Side-chain choices in a minibinder against a HutD family protein

The target is a HutD family protein from an Acetobacteraceae bacterium: MAHEQLSFATRLPSRWANGAGRKADIATGADWMVGFAFLDADAPFSDFKGQNRIITLLDGPGFALDFAPPHATLEVHTPHVPTPFDGGWPTQCRILGPCVVLNAMCDRAKWRHSVQVLTAPTHLHAPPANGMAFLVDLTTRDALRLDGEIATTALPAAYILFLPVA

The starting binder is: MGEKVKAMYEALKENLDEYFDDFFDDFEAVLKKAEKSPDLGELKNEANFLVPMFQLIVGFGPNTMGSILKELIREIEEANS

Folding the sequences together gives this model.
């Protein structure tokens, strides 16, 4: 039983087409992704119709997501608080300064997903064979794709779980 | 009066209703699996999912509700100027 090491240091961030930020994926599939984004300037988010998103501020002063009416602005100022929204909502991001975020997204027709920030030692059960789990060290930004149970030792960490819809 | 604020409030209610409906559907599914013929590994994975999903719903609040309340205060301040 061997967890897959997904080291941050070996991934070069790439720029968004609009130049307002950069991204560094941890892992991707046809209908899901988990990765880092570096918010460098105010900009619209890409349209991810049909996808559920969970965004978590890791570093920086925070940002606001202005959505098309009637959805209220989502103000994300507190680090390590995972926050859900609909990836298909038209979204304008306004930053208070450069930020780093953790993104987890999936096609809601195929996946359910969650993000939990762990601040205490936790025993995590093995992920299901038809699902996926990741553990992201929020200090080093290194990640594991889990292949069995694990007891967390590096904290704080983000635990990300994708389960197929029933 | 606050038609913008009312629309924001109604959208928040609808989003929370959908999140809670999904959460309770998932929770009931776990309970039914446990009654029939539990596979402990499968049940543990579903339980690992339920707690963070509830935390997301409960933690959704302050920044979204705060934005609605800030807009309400802004409208009141404009009316008093």
């Amino acid at each position: 039983m061997a967890h897959e090491q997904l080291s941050f240091a070996t991934r070069l961030p790439s720029r968004w087409a609009n130049g307002a930020g950069r991204k560094a994926d941890i892992a991707t599939g046809a209908d899901w992704m988990v990765g880092f984004a570096f918010l460098d300037a105010d900009a619209p988010f890409s349209d991810f119709k049909g996808q559920n998103r969970i965004i978590t501020l890791l570093d920086g002063p925070g940002f606001a997501l202005d959505f098309a009416p009637p959805h209220a602005t989502l103000e994300v100022h507190t680090p390590h608080v995972p926050t859900p929204f609909d990836g298909g909502w038209p979204t304008q991001c306004r930053i208070l300064g450069p930020c780093v975020v953790l993104n987890a997204m999936c096609d809601r027709a195929k996946w359910r997903h969650s993000v939990q920030v762990l601040t205490a030692p936790t025993h995590l059960h093995a992920p299901p064979a038809n699902g996926m789990a990741f553990l992201v060290d929020l200090t080093t930004r290194d990640a594991l794709r889990l292949d069995g149970e694990i007891a967390t030792t590096a904290l704080p960490a983000a635990y990300i779980l994708f389960l197929p819809v029933a | 009066m606050g038609e913008k604020v009312k629309a924001m409030y109604e959208a928040l209610k609808e989003n929370l209703d959908e999140y809670f409906d999904d959460f309770f559907d998932d929770f009931e599914a776990v309970l039914k699996k446990a009654e029939k013929s539990p596979d402990l590994g499968e049940l543990k994975n579903e339980a690992n999912f339920l707690v963070p999903m509830f935390q997301l719903i409960v933690g959704f609040g302050p920044n979204t509700m705060g934005s609605i309340l800030k807009e309400l205060i802004r409208e009141i301040e404009e009316a008093n100027s």

Every structure and effect reported here comes from a computer model's assessment of the interface, not from measurement.

The first design carries D26P. Provided this mutation is present, the binder's hold on the target is predicted to loosen. Neither this design nor the start can be placed reliably on the target, so there are no contacts to compare. Position 26 lies in the binder's first helix, and proline, which lacks the backbone NH that a helix needs for hydrogen bonding, may distort it. The start remains the incumbent, meaning the best design so far and the one to which each new mutation is applied.

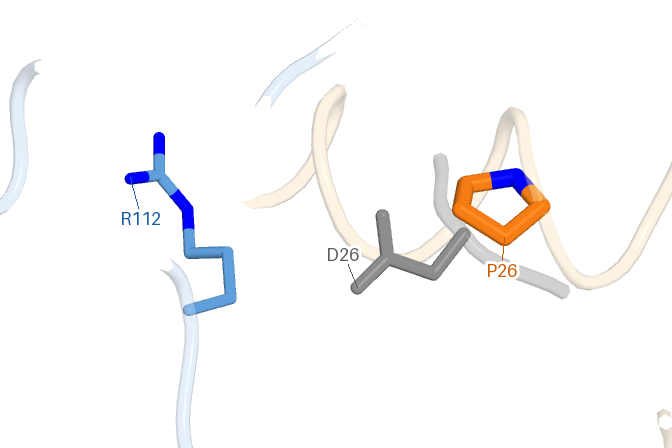
D26P is shown with target R112, with the old side chain in gray, the new one in orange and the target in blue. Here and below, any dashes link polar atoms that lie close in one sampled model; the text follows the consensus of the predictions, so the two can differ.

Introducing N45V/T64Q, both in the second helix, is predicted to raise binding greatly. The binder now takes up a well-defined position. Its V45 rests against target H125, P128 and L161, a largely nonpolar patch that plausibly suits valine better than a polar amide. Its Q64 lies against target A72 and hydrogen bonds to the backbone of A72 and T73, which the shorter threonine might not reach. The mutations arrive together, so neither can take the credit alone. Both are carried forward in the new incumbent.

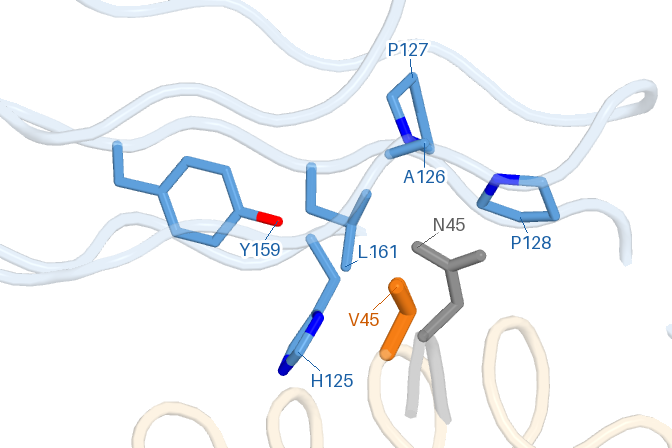
N45V is shown with target H125, A126, P127, P128, Y159 and L161.

Once K44H/N63G is in the second helix, computed affinity is far lower. In the incumbent, K44 lies against target H125, while N63 contacts target L74 and E75 and hydrogen bonds to the E75 backbone. The mutant has no dependable placement. Histidine is shorter and less flexible than lysine, and glycine both removes a side chain and tends to destabilize helices, so either mutation could be responsible. The pair is dropped.

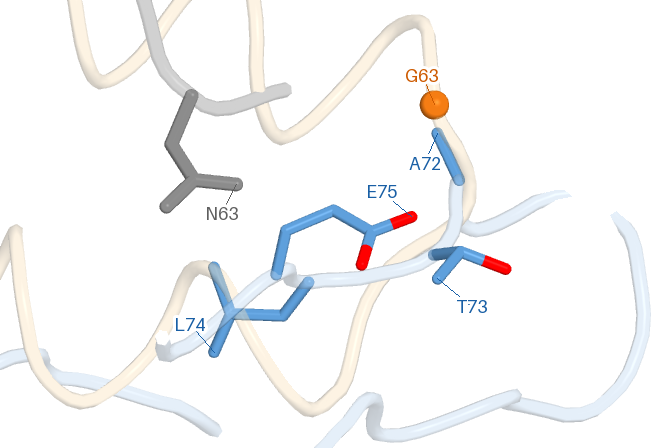
N63G is overlaid on the incumbent's pose beside target A72, T73, L74 and E75.

Predicted binding, given N63Q, drops sharply. Glutamine keeps the amide but carries it one carbon farther out. It still touches target L74, yet loses both the contact with E75 and the hydrogen bond to its backbone. A new salt bridge from binder K70 to target E75 does not make up the difference. Hydrogen bonds need particular distances and angles, so the length of asparagine probably matters here, and N63 stays.

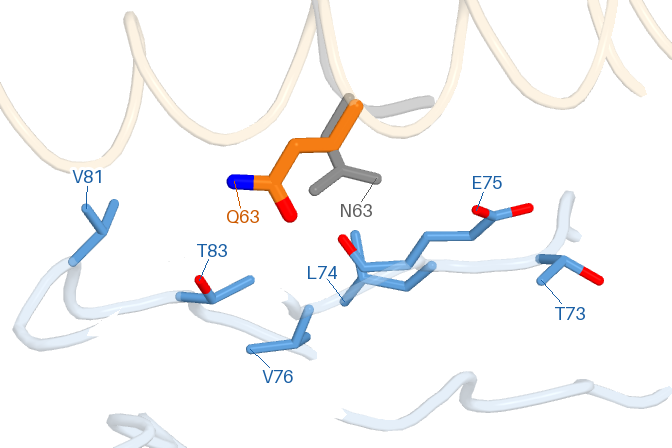
N63Q is shown with target T73, L74, E75, V76, V81 and T83.

Provided A7L is present in the first helix, the binder's hold is expected to loosen greatly. Binder A7 only grazes target P70, and with leucine the model no longer settles on a binding arrangement. A light contact need not mean that there is room to fill: the larger side chain may crowd the target loop or the binder's own helices. The incumbent keeps alanine.

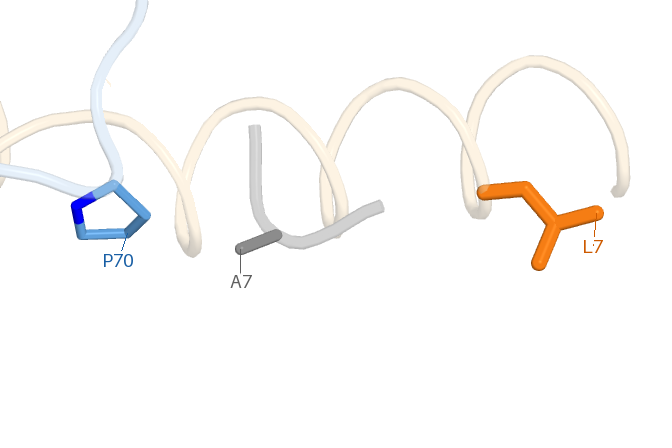
A7L is overlaid on the incumbent's pose beside target P70.

Introducing V45T/M53E into the second helix leaves predicted binding about the same. Threonine resembles valine in shape but bears a hydroxyl. It keeps the contact with target P128, gives up H125 and L161, and gains a hydrogen bond to the target backbone at A126. Binder position 53 exchanges packing against target S114 for a salt bridge with target R112. Each exchange may be neutral, or one may offset the other. With no clear gain, the incumbent stands.

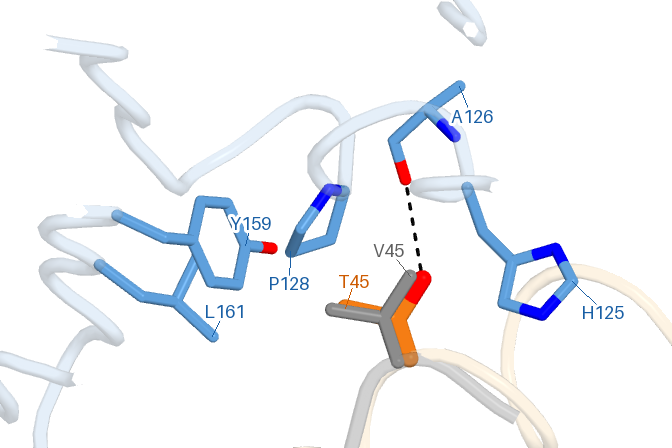
V45T is shown with target H125, A126, P128, Y159 and L161.

Once I68R is in the sequence, modelled affinity is much lower. Binder I68, in the second helix, sits against target A72, whereas the arginine design cannot be positioned with any certainty. An alanine methyl group offers nothing to balance a charge, so a long, charged side chain is probably a poor substitute for a hydrophobic one here. I68 is retained.

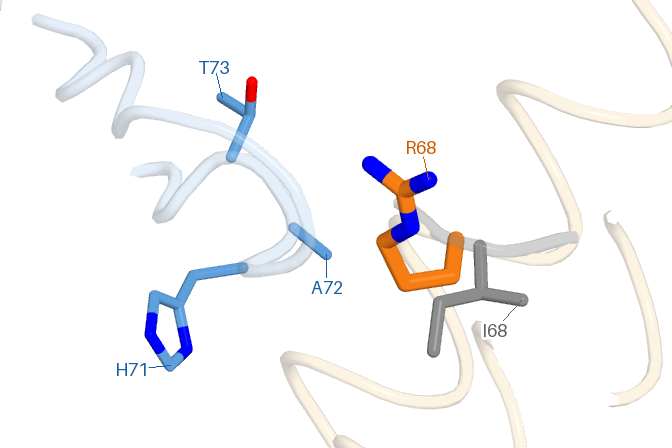
I68R is overlaid on the incumbent's pose beside target H71, A72 and T73.

Binding to the target, given N63A, is predicted to drop. Alanine only brushes target T73, L74 and E75, and its side chain cannot hydrogen bond to the E75 backbone. The losses spread: binder M53 leaves target S114, binder F60 leaves target L74, and binder Q64 loses its bond to the target T73 backbone. The salt bridge from binder K70 to target E75 appears again without rescuing the design. Alanine costs less than glutamine, but a shorter and a longer replacement both fall behind, which suggests a specific fit for asparagine. The incumbent is unchanged.

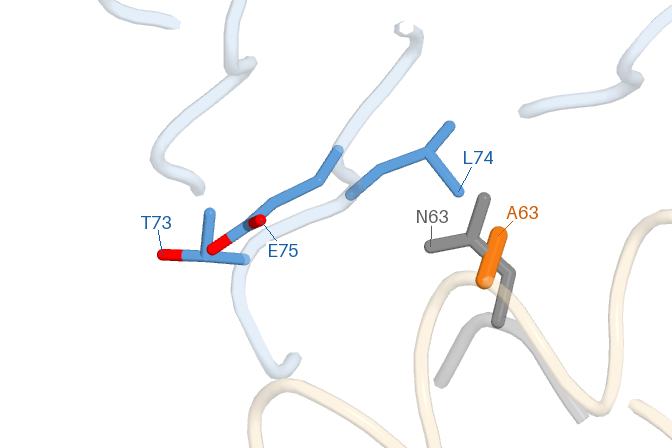
N63A is shown with target T73, L74 and E75.

Provided K44H is present on its own, the predicted hold loosens greatly. The incumbent's contact between K44 and target H125 gives way to a complex with no reliable geometry. Perhaps lysine's flexible chain can lie along the target ring in a way that a second ring cannot. This mutation is enough to produce a large loss like that of K44H/N63G, so the earlier pair tells us little about glycine itself. Lysine stays.

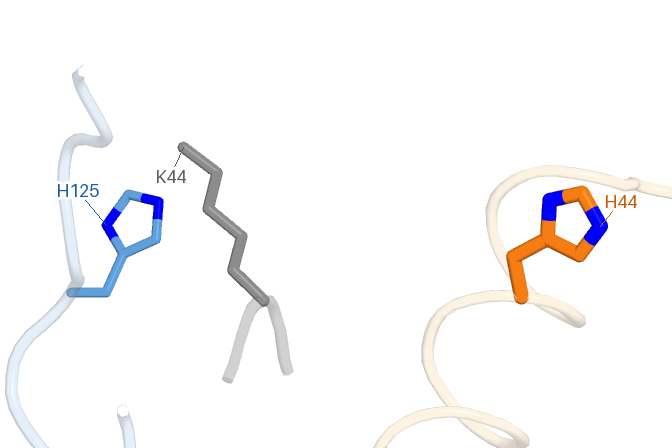
K44H is overlaid on the incumbent's pose beside target H125.

Introducing N15K into the first helix is expected to raise binding. Asparagine hydrogen bonds to target H71 and touches target W89. Lysine gives up that hydrogen bond, keeps the W89 contact and reaches target D86 to form a salt bridge. There are apparent costs: K15 sits near the positive target R108, binder E18 comes near the negative target D86, and binder M53 loses contact with target S114. The new charge pair seems to outweigh them, and N15K joins N45V/T64Q in the incumbent.

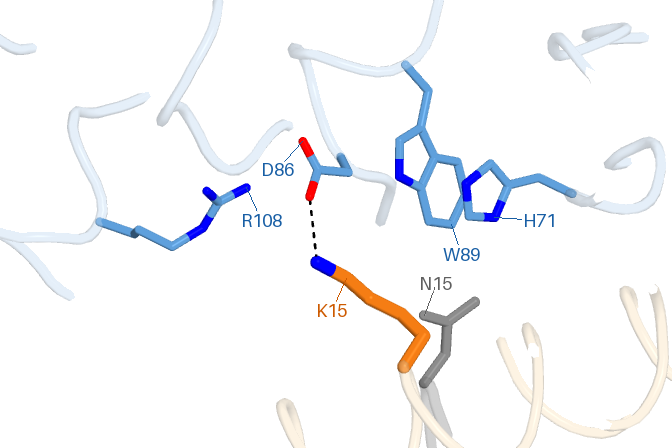
N15K is shown with target H71, D86, W89 and R108.

Once E46D is in the second helix, predicted affinity is far lower. Binder E46 makes only glancing contact with target P128 and L163, yet shortening it by one carbon, with the charge preserved, leaves the binder without a clear placement. The contacts do not explain so large an effect. The mutation is not kept.

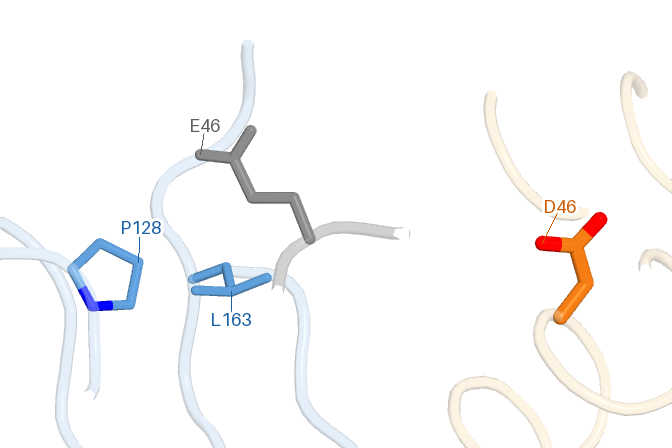
E46D is overlaid on the incumbent's pose beside target P128 and L163.

Computed binding, given V45F, drops. Phenylalanine keeps target P128 and L161 and adds P127 and L163, but loses H125. Elsewhere, binder E46, F49 and M53 gain contacts with target L163, F162 and S114, respectively, while binder E42 comes away from target P128. Added contacts evidently need not make a better interface. The bulky ring may shift the helix from the seating that a compact side chain allows, and valine remains in the incumbent.

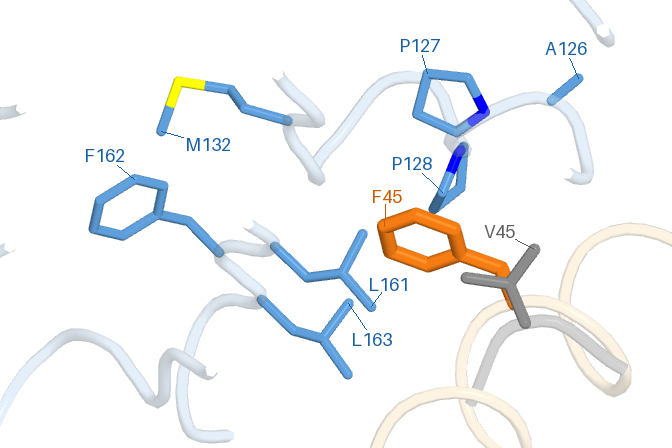
V45F is shown with target A126, P127, P128, M132, L161, F162 and L163.

Provided L56Y is present in the second helix, the modelled hold loosens greatly. Leucine fits against the nonpolar target residues I54, P82 and P84. Tyrosine keeps I54 and P84, trades P82 for S114, and hydrogen bonds to the target backbone at V115. In the other helix, binder D22 loses its packing and salt bridge with target R112, although binder E18 also moves away from the like charge of target D86. Making room for tyrosine appears to displace the binder at a cost that the hydrogen bond cannot repay. L56 is kept.

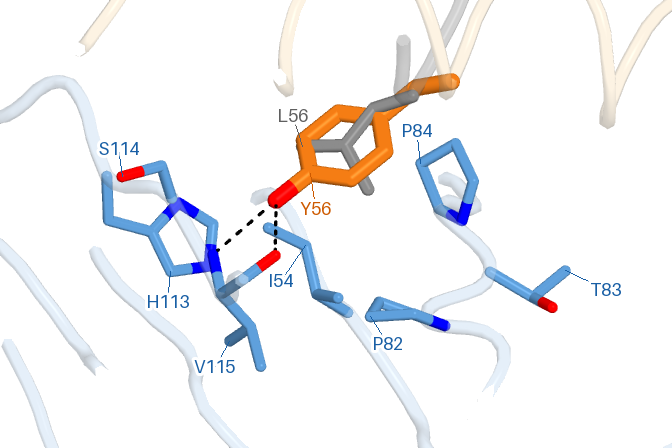
L56Y is shown with target I54, P82, T83, P84, H113, S114 and V115.

Introducing E42N is predicted to lower binding greatly. Binder E42, early in the second helix, leans on target P128, and the asparagine design finds no convincing position. Glutamate has no salt bridge to the target here, so its value may lie in its reach or in its greater tendency to form a helix. The incumbent keeps it.

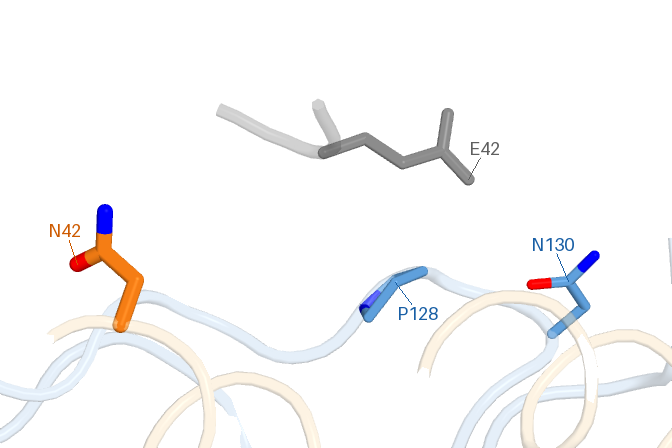
E42N is overlaid on the incumbent's pose beside target P128 and N130.

Once P52V is in the sequence, affinity is predicted to be higher. Valine touches the same target residues as proline, S114 and Q116. The differences appear at its neighbors: binder N48 gains a hydrogen bond to target Q116, and binder M53 regains target S114. Position 52 lies within the second helix, so removing proline probably lets the helix sit more regularly against the target strand. P52V is carried forward into the new incumbent.

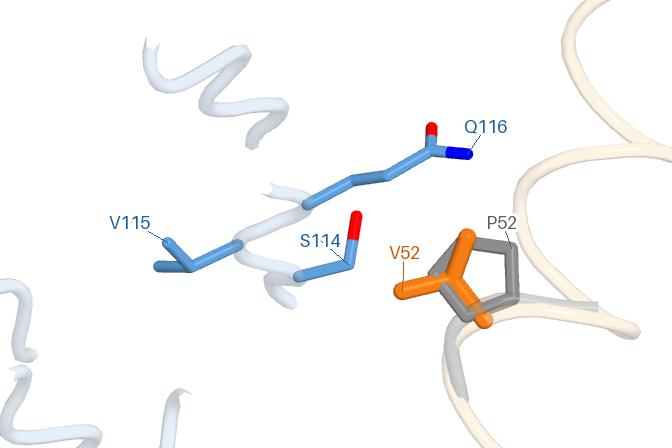
P52V is shown with target S114, V115 and Q116.

Predicted binding, given K15L/G41P, drops steeply, and the binder's placement becomes uncertain. Binder K15 contacts target D86 and W89, and leucine cannot reproduce its salt bridge to D86. Binder G41 scarcely meets target H125, but proline there would restrict the backbone near the start of the second helix. The two effects cannot be separated, and neither mutation is kept.

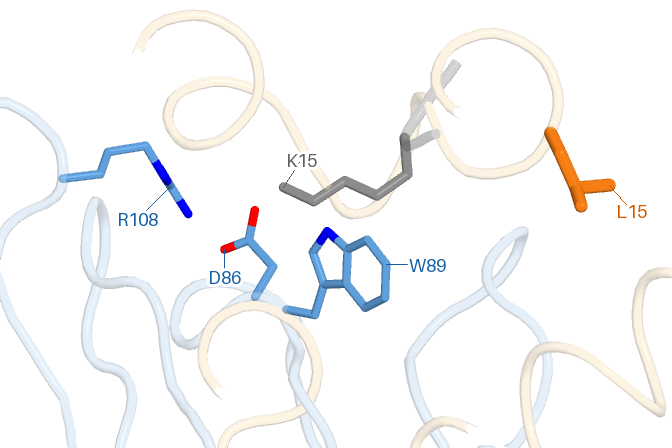
K15L is overlaid on the incumbent's pose beside target D86, W89 and R108.

Provided S67L is present in the second helix, the binder's hold is expected to loosen. Serine touches target T73 and hydrogen bonds to its backbone, whereas leucine keeps only the contact. Binder L56 gains target S114, but binder F60, N63 and I68 lose their packing against target L74, E75 and A72, respectively. A small polar residue probably lets this end of the helix approach more closely, and serine stays.

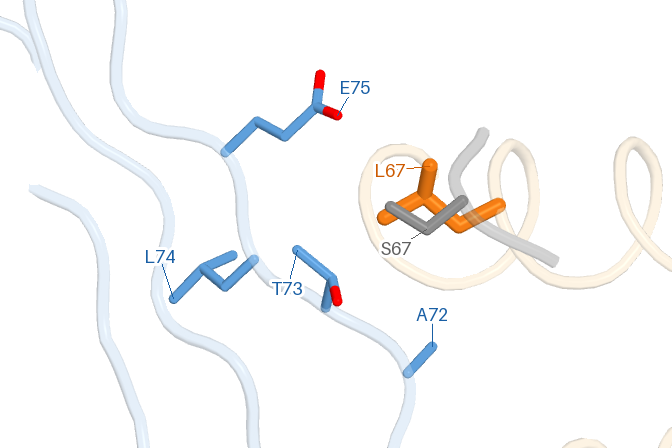
S67L is shown with target A72, T73, L74 and E75.

The best design overall carries N15K/N45V/P52V/T64Q. It has a confidently modelled interface and is predicted to bind far better than the start.

Its sequence is: MGEKVKAMYEALKEKLDEYFDDFFDDFEAVLKKAEKSPDLGELKVEANFLVVMFQLIVGFGPNQMGSILKELIREIEEANS

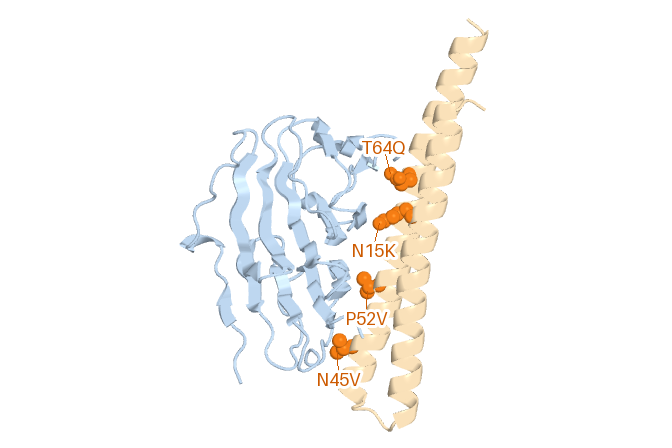
The whole final complex is shown with the target in pale blue, the binder in pale orange and the side chains that differ from the start as orange spheres.

The predictions favor a binder whose second helix carries most of the interface, with hydrophobic side chains matched in size to the target surface. Compact V45 suits target H125, P128 and L161, and L56 suits target I54, P82 and P84, while the aromatic replacements tried at these positions fare worse. Valine is preferred to proline at binder position 52, opposite target S114 and Q116. Binder F49 lies across target R112 to S114, L161 and L163, and binder F60 meets target L74, P84 and W89, although neither phenylalanine is tested by mutation.

Along the target backbone from A72 to E75, the predictions favor hydrogen bonding side chains of suitable length: binder N63, S67 and Q64, the last supported only jointly with V45. Beside them, nonpolar I68 is preferred to arginine. The first helix supplies charge pairs, with binder K15 facing target D86, and binder D22 and D26 facing target R112.

The predictions also favor keeping binder A7, E42, K44 and E46, modest as their contacts look. They weigh against proline inside either helix, against extra bulk where a smaller residue already fits, and against giving up the hydrogen bonds that binder N63 and S67 make to the target backbone.